Student: How does an antibody grip a surface that mixes tyrosines and methionine with charged side chains and exposed backbone? That is the problem on this DUF1801 domain-containing protein from Chitinophagaceae.

The target is: MAKLTQEDLLNIFNELKKIISPYRKGNMHPRIDIQGKYDLWAEKEVEVEGRKMDAVYFCGLIIQSSYVGFYFMPVYARPEMKAELAPELVKCLKGKSCFHMKTADKEMMKHVKDAMKKGYDMYKKMGWY

The starting Fv is: VH: QVQLQQWGAGLLKPSETLSLTCGVYGESLIDQIWSWVRQPPGKRLEWIGEIFDFGFVKYHPSLKSRVTISLDMSKNQFSLNLTSVTAADTAVYFCARSSLSKEPGFDPWGQGTLVTVSS VL: DIQMTQSPSFVSASVGDRVTITCRASQGIDDDLAWYQQKPGKAPKLVIYANTNLASGVPSRFSGSGSGTEFTLTISSLQPEDFATYYCQHDDYYVSFGQGTKLEIK

Here is the predicted structure of the unmutated complex.
Amino acid sequence: MAKLTQEDLLNIFNELKKIISPYRKGNMHPRIDIQGKYDLWAEKEVEVEGRKMDAVYFCGLIIQSSYVGFYFMPVYARPEMKAELAPELVKCLKGKSCFHMKTADKEMMKHVKDAMKKGYDMYKKMGWY
Amino acid sequence: QVQLQQWGAGLLKPSETLSLTCGVYGESLIDQIWSWVRQPPGKRLEWIGEIFDFGFVKYHPSLKSRVTISLDMSKNQFSLNLTSVTAADTAVYFCARSSLSKEPGFDPWGQGTLVTVSS
Amino acid sequence: DIQMTQSPSFVSASVGDRVTITCRASQGIDDDLAWYQQKPGKAPKLVIYANTNLASGVPSRFSGSGSGTEFTLTISSLQPEDFATYYCQHDDYYVSFGQGTKLEIK
């Protein structure tokens, strides 16, 4: 089991960002966009469970010491979504919302693309976008 | 070392609003989930709800019409309001932390506040 | 709405005994199951997280196991400080606690 280098982690981050950044459109904007940290927020006033919010966090990327953290809030908001995602991606999930990404292989990136589409559609359906 | 310390009024009359505050010491509120849990005398722990700063609250469906959980980022605190209390709301109330991205489970907990709703 | 049911509700045991407490979910769940110890007048203390992992500072005599709908907490050799009430917990969209198992000295 080889340890990931900082170069490996940056490559994983960059490949994930290629998948995520096209969702920067309409009300969806980053609040952080620097090397090693990126996010997307639905910049729309919404009400979630009776709480009025100026924006809703959608997803984020952050390089950590041994993985790239991919925060994916749709799975927090709707935990049953895990059954709709590829098992290989679900195995990376830690806590309620963060996939610990340790590879940028093409099959895993395809699973991330699928997850992003499903999460975006869910946010739109909920009126959070 | 993260520590949670809670305060608020412990004796209420029916129809009043329960209001508790939990102060967070030793870390910021970010990347964590902040929860309220209560325990009626001699009964099981009952999760009330939780708040995550970057987008979401969740409330137990039996309480969601009466409950509000809020964050105050400037004071590093979060709070619980429960409206229209009755004797059934008598319990020890705890605040607690969990992680959005790492090890699950509630750790640490606040010290607990007994709230009694009199007749 | 996943309900967690513990058995037994009450255990009377002696120091040195092996004790097993069971938590049953109303439907199949993943490994995000936790166990807490609570002594009178105190907040719960995390013992096991993610089904099988010891929380920091918890003695190795505690262990968790199980899958699907049935999970267990085992104390391999009961110590005086282990007399408490134990709760299981599952975290999904809502957090659910078991009703508790009170462990008392015989």

Tutor: It must cover the nonpolar patches while giving partners to the polar groups it buries. All structures and binding effects here are predicted, not measured. H: and L: mark the antibody's heavy and light chains, each numbered sequentially, and unprefixed residues are the target's. Each trial is compared with the template, the best design so far.

Student: What do H:I33V, H:I51F, H:F54S and L:D91Y do together?

Tutor: In the template, H:Ile33 lies against Tyr76 and Lys96, H:Ile51 against Arg51, and H:Phe54 against Trp41 and Tyr57, while L:Asp91 forms a salt bridge with Lys96. The variant is predicted to bind far worse. Its placement is too uncertain to describe contacts, and no single substitution can be blamed.

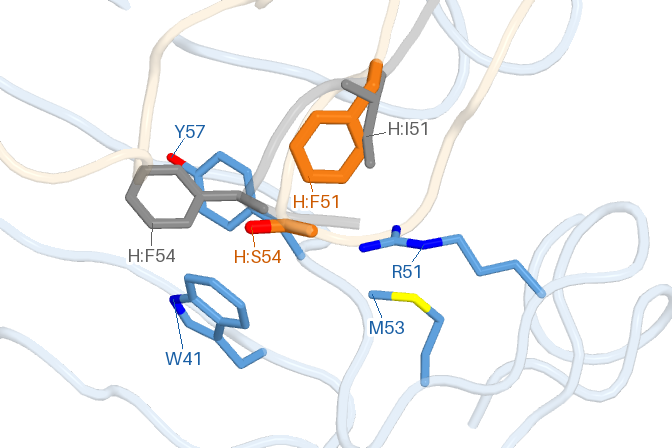
H:F54S and H:I51F near Trp41, Arg51 and Tyr57, with old side chains gray, new ones orange and target residues blue. The close-ups each come from a single predicted structure, whose polar contacts are dashed; the text follows the consensus of the predictions, so the two can differ.

Student: How about H:G55L, H:V57T, H:K102A and L:D92E?

Tutor: H:Gly55 grazes Met53, H:Val57 rests on Glu49 and Arg51, H:Lys102 makes a backbone hydrogen bond with Gly95, and L:Asp92 skims Pro79. This set scores far below the template. H:Leu55 reaches Met53 and Ala55, but H:Thr57 makes only glancing contact, H:Phe54 leaves both aromatic partners, and H:Ser101 loses its hydrogen bond to Tyr71. CDR-H2 may have shifted.

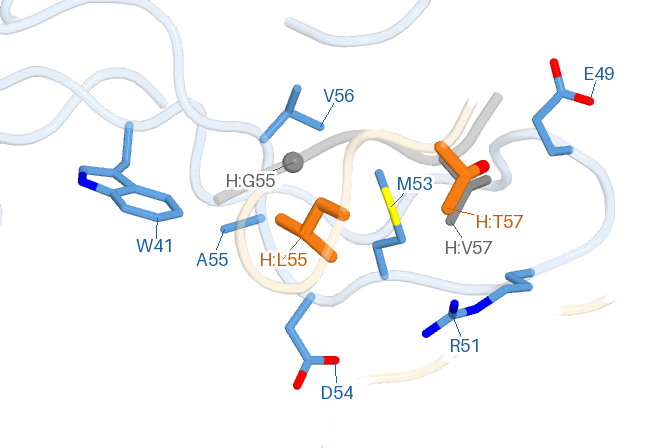
H:G55L and H:V57T beside Glu49, Arg51, Met53 and Ala55.

Student: And H:S101T alone?

Tutor: This CDR-H3 serine hydrogen-bonds to Tyr71, sits against Tyr71 and Cys98, and bonds to His100 through its backbone. Threonine is predicted to destabilize the complex greatly. The Cys98 contact goes, as do hydrogen bonds to Tyr71 from both this residue and H:Asp31. The extra methyl probably crowds a tight space.

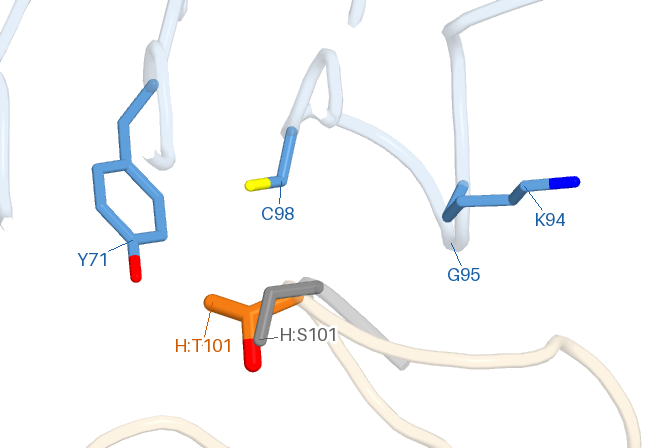
H:S101T with Tyr71 and Cys98.

Student: What happens with H:K58L?

Tutor: H:Lys58, in CDR-H2, lies along Tyr76 and hydrogen-bonds to its backbone. The variant is a far poorer predicted binder, with no reliable docked structure. Leucine's side chain cannot donate that bond, which plausibly explains the loss.

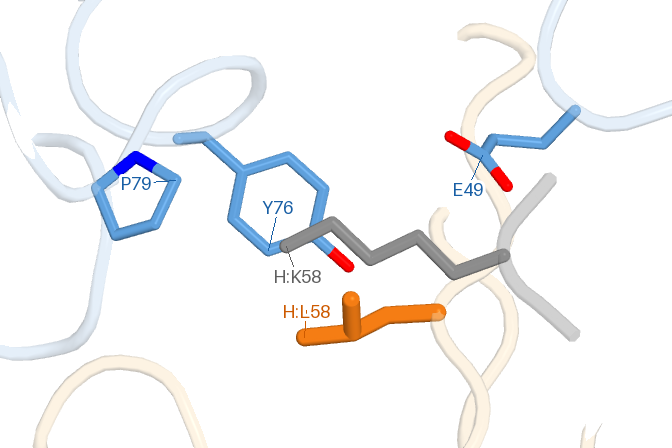
H:K58L near Tyr76 and Pro79.

Student: What about H:L100V?

Tutor: H:Leu100 touches Tyr71 and Ser97, and its backbone pairs with those of Lys96 and Ser97. Valine is predicted to boost binding, so it enters the template. It keeps the backbone bonds and the Tyr71 contact. Beta branching may suit this strand-like pairing, though no new contact explains the gain.

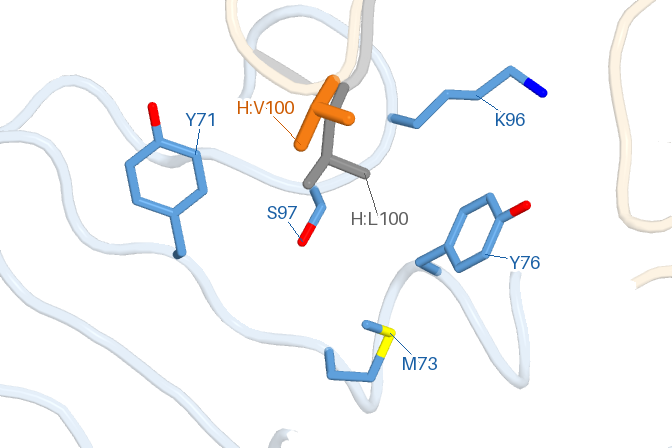
H:L100V beside Tyr71, Lys96 and Ser97.

Student: How does H:F54K fare?

Tutor: In the current template, H:Phe54 touches only Trp41. The lysine variant is a better predicted binder and is carried forward. H:Lys54 reaches both Trp41 and Tyr57, although H:Asp31 lets go of Tyr71. A flexible chain with a positive tip may suit these two aromatic rings.

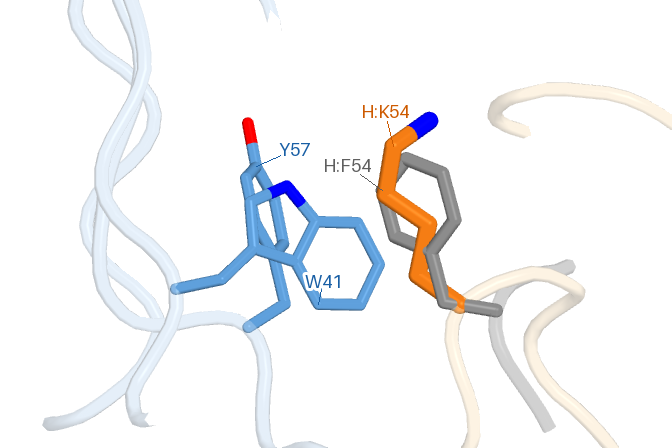
H:F54K with Trp41 and Tyr57.

Student: Suppose we combine H:F52M, H:F56D, H:S101G and L:Y93A?

Tutor: H:Phe52 contacts Met73 and Tyr76, and H:Phe56 nestles among Val56, Met73, Tyr76, Ala77 and Trp128. H:Ser101 touches Tyr71 and Cys98, while L:Tyr93 bonds to Glu49 and covers Ala77 and Pro79. The combination is predicted to diminish binding sharply. H:Met52 keeps both partners, but H:Asp56 touches only Val48 and Tyr76, and H:Gly101 and L:Ala93 shed contacts. A charge in the nonpolar pocket is a likely culprit, though it is not tested alone.

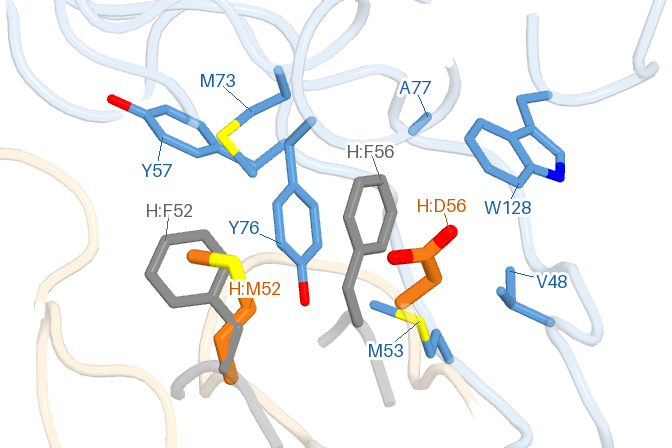
H:F56D and H:F52M among Val48, Met73, Tyr76, Ala77 and Trp128.

Student: What does H:S101Q do?

Tutor: The serine still sits against Tyr71 and Cys98, with its backbone bond to His100. Glutamine scores below it. All those contacts survive and a hydrogen bond to Tyr71 appears, so they do not explain the drop. As with threonine, added bulk may be the cost.

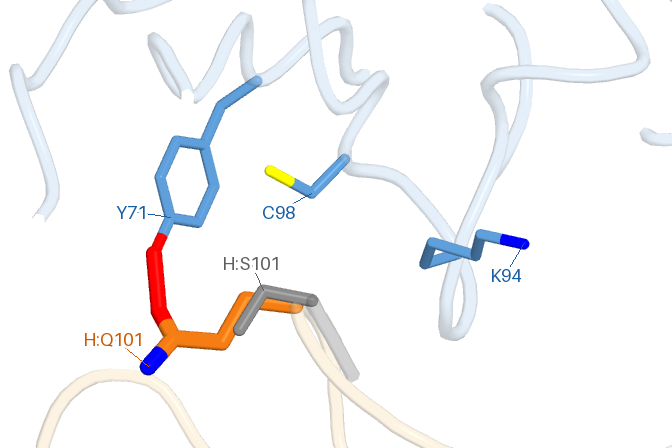
H:S101Q next to Tyr71 and Cys98.

Student: And H:F52D?

Tutor: The phenylalanine leans on Met73 and Tyr76. Aspartate is predicted to stabilize the complex and joins the template. It keeps only Tyr76, and H:Glu50 loses a salt bridge with Lys96, but H:Asp31 regains its bond to Tyr71 and H:Tyr59 meets Glu49. Perhaps a smaller residue lets the neighboring loops settle.

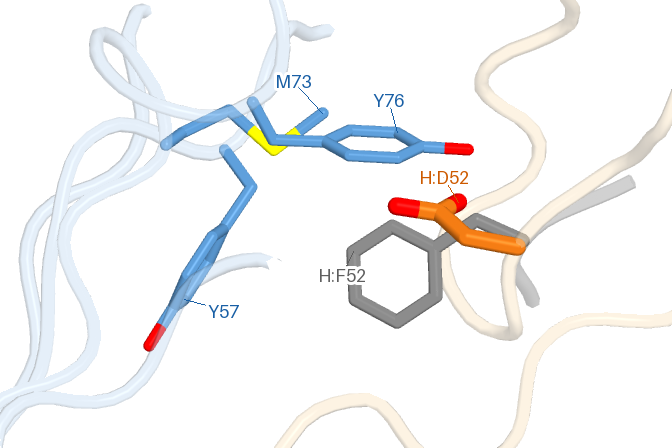
H:F52D near Met73 and Tyr76.

Student: What comes of H:D31S, H:K58R, H:Y59G and H:V100Q?

Tutor: H:Asp31 bonds to Tyr71, H:Lys58 holds Tyr76, H:Tyr59 touches Glu49, and H:Val100 contacts Tyr71 while pairing with the target backbone. Predicted binding is about unchanged, so the template stays. H:Ser31 and H:Arg58 preserve the hydrogen bonds, and H:Gln100 adds bonds to Ser97 and Cys98. However, the arginine sits near the like-charged Lys96, and H:Gly59 hardly reaches Glu49. Gains and losses may cancel.

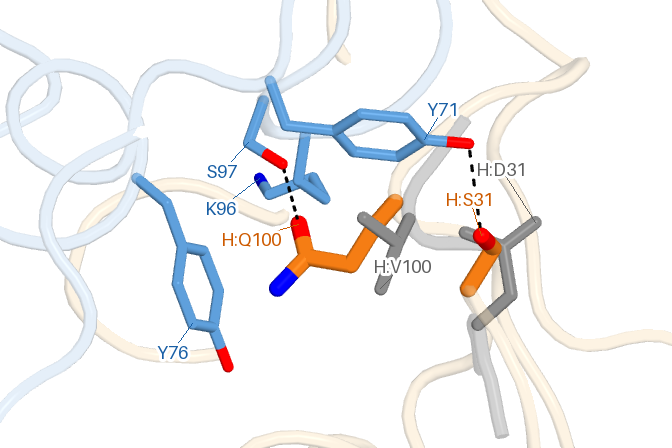
H:V100Q and H:D31S with Tyr71, Tyr76, Lys96 and Ser97.

Student: What about H:D52S, H:V100I, L:D92N and L:Y93D?

Tutor: H:Asp52 touches Tyr76, H:Val100 touches Tyr71, L:Asp92 has a backbone-mediated bond to Lys96, and L:Tyr93 spans Ala77, Arg78 and Pro79. The set scores level with the template and is not kept. H:Ile100 extends the backbone pairing to Cys98. That may offset H:Ser52 drawing back from Tyr76, L:Asn92 losing the Lys96 bond, and L:Asp93 approaching the negative Glu80.

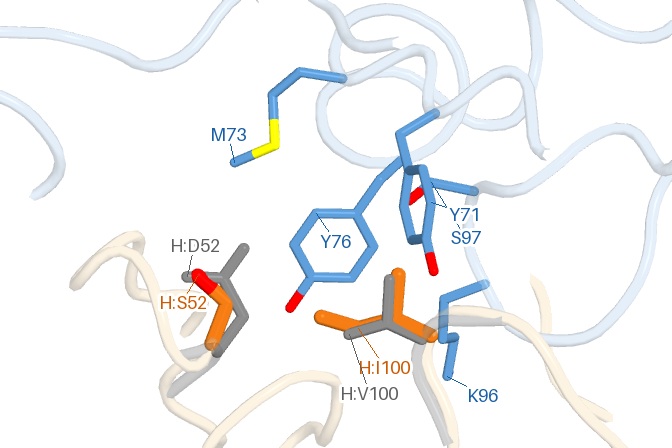
H:V100I and H:D52S near Tyr71, Tyr76, Lys96 and Ser97.

Student: What if H:V100L restores the original leucine?

Tutor: The valine has its Tyr71 contact and backbone bonds to Lys96 and Ser97. The reversal is predicted to make no real difference, and valine stays. Leucine gives up Tyr71 but adds a backbone bond to Cys98. Valine's earlier advantage apparently depends on its surroundings.

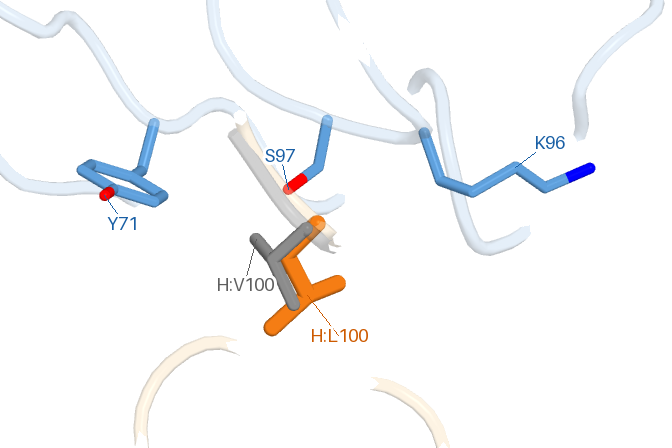
H:V100L beside Tyr71, Lys96 and Ser97.

Student: And the charge reversal H:K102E?

Tutor: The lysine engages Gly95 only through its backbone. Glutamate is predicted to bind about equally well and is not adopted. The backbone bond persists, and a bond to Tyr67 forms while H:Asp31 loses its bond to Tyr71. Charge seems to matter little here.

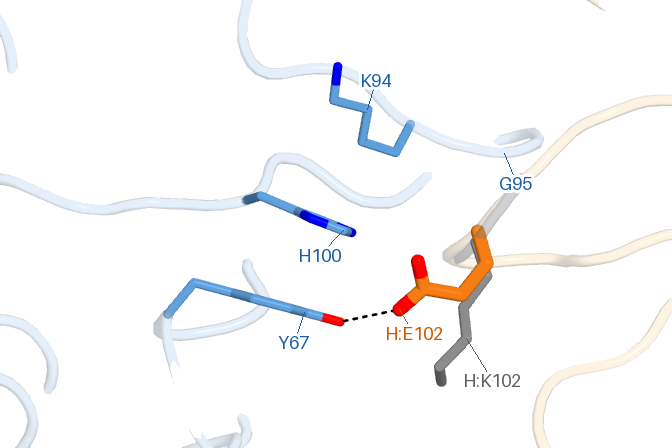
H:K102E with Tyr67 and Gly95.

Student: How do H:Y59F, H:V100L, L:D30F and L:Y93R fare together?

Tutor: H:Tyr59 touches Glu49, H:Val100 touches Tyr71, L:Asp30 forms a salt bridge with Lys82, and L:Tyr93 covers Ala77 through Pro79. The variant is predicted to bind better and becomes the template. H:Phe59 adds Arg51, H:Leu100 pairs with Lys96 through Cys98, and L:Phe30 lies on Lys82 and Ala83. L:Arg93 forms a salt bridge with Glu80, despite sitting near Arg78. Since leucine alone is neutral, the other three probably contribute, in unknown shares.

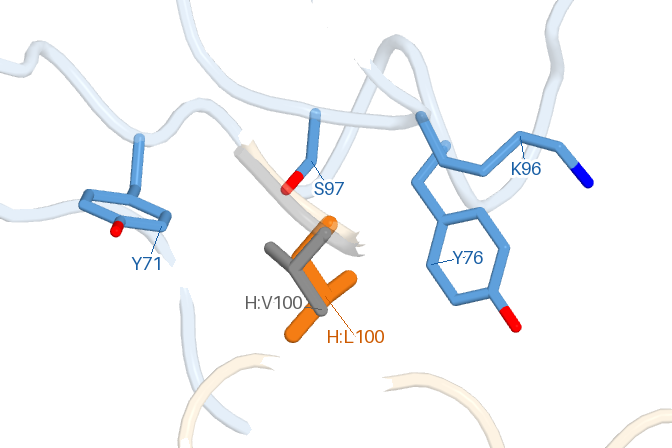
H:V100L with Tyr71, Tyr76, Lys96 and Ser97.

Student: Which design is best overall?

Tutor: That one, which is predicted to bind far better than the start. It carries H:F52D, H:F54K, H:Y59F, L:D30F and L:Y93R, with H:Leu100 restored.

Its sequence is: VH: QVQLQQWGAGLLKPSETLSLTCGVYGESLIDQIWSWVRQPPGKRLEWIGEIDDKGFVKFHPSLKSRVTISLDMSKNQFSLNLTSVTAADTAVYFCARSSLSKEPGFDPWGQGTLVTVSS VL: DIQMTQSPSFVSASVGDRVTITCRASQGIFDDLAWYQQKPGKAPKLVIYANTNLASGVPSRFSGSGSGTEFTLTISSLQPEDFATYYCQHDDRYVSFGQGTKLEIK

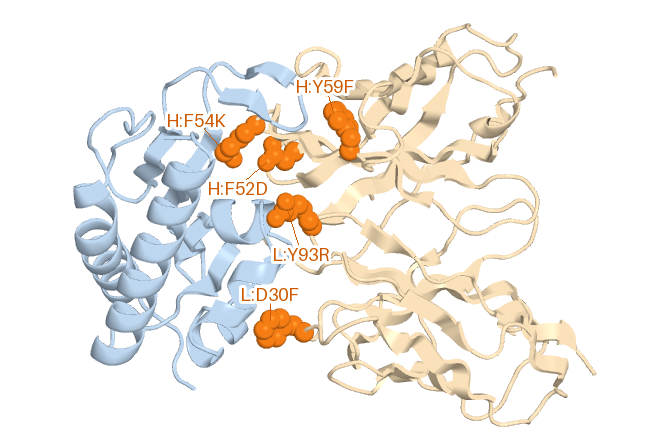
The final complex, target pale blue and binder pale orange, with side chains that differ from the start as orange spheres.

Student: So what does this target want from a binder?

Tutor: The predictions favor a CDR-H3 whose backbone pairs with Gly95 through Cys98. Side chains can vary at H:100 and H:102, but H:101 prefers serine to the bulkier threonine or glutamine.

In CDR-H2, they favor aspartate over phenylalanine at H:52, lysine against Trp41 and Tyr57 at H:54, and a long hydrogen-bond donor at H:58 for the Tyr76 backbone. H:Phe56 fills the nonpolar pocket around Met73 and Trp128, where a charge looks risky.

The light chain meets the charges, with L:Asp91 at Lys96, L:Asp32 at Lys82 and L:Arg93 at Glu80, while L:Phe30 adds nonpolar cover, although none is tested alone. The clearest things to avoid are crowding H:101 and removing the donor at H:58.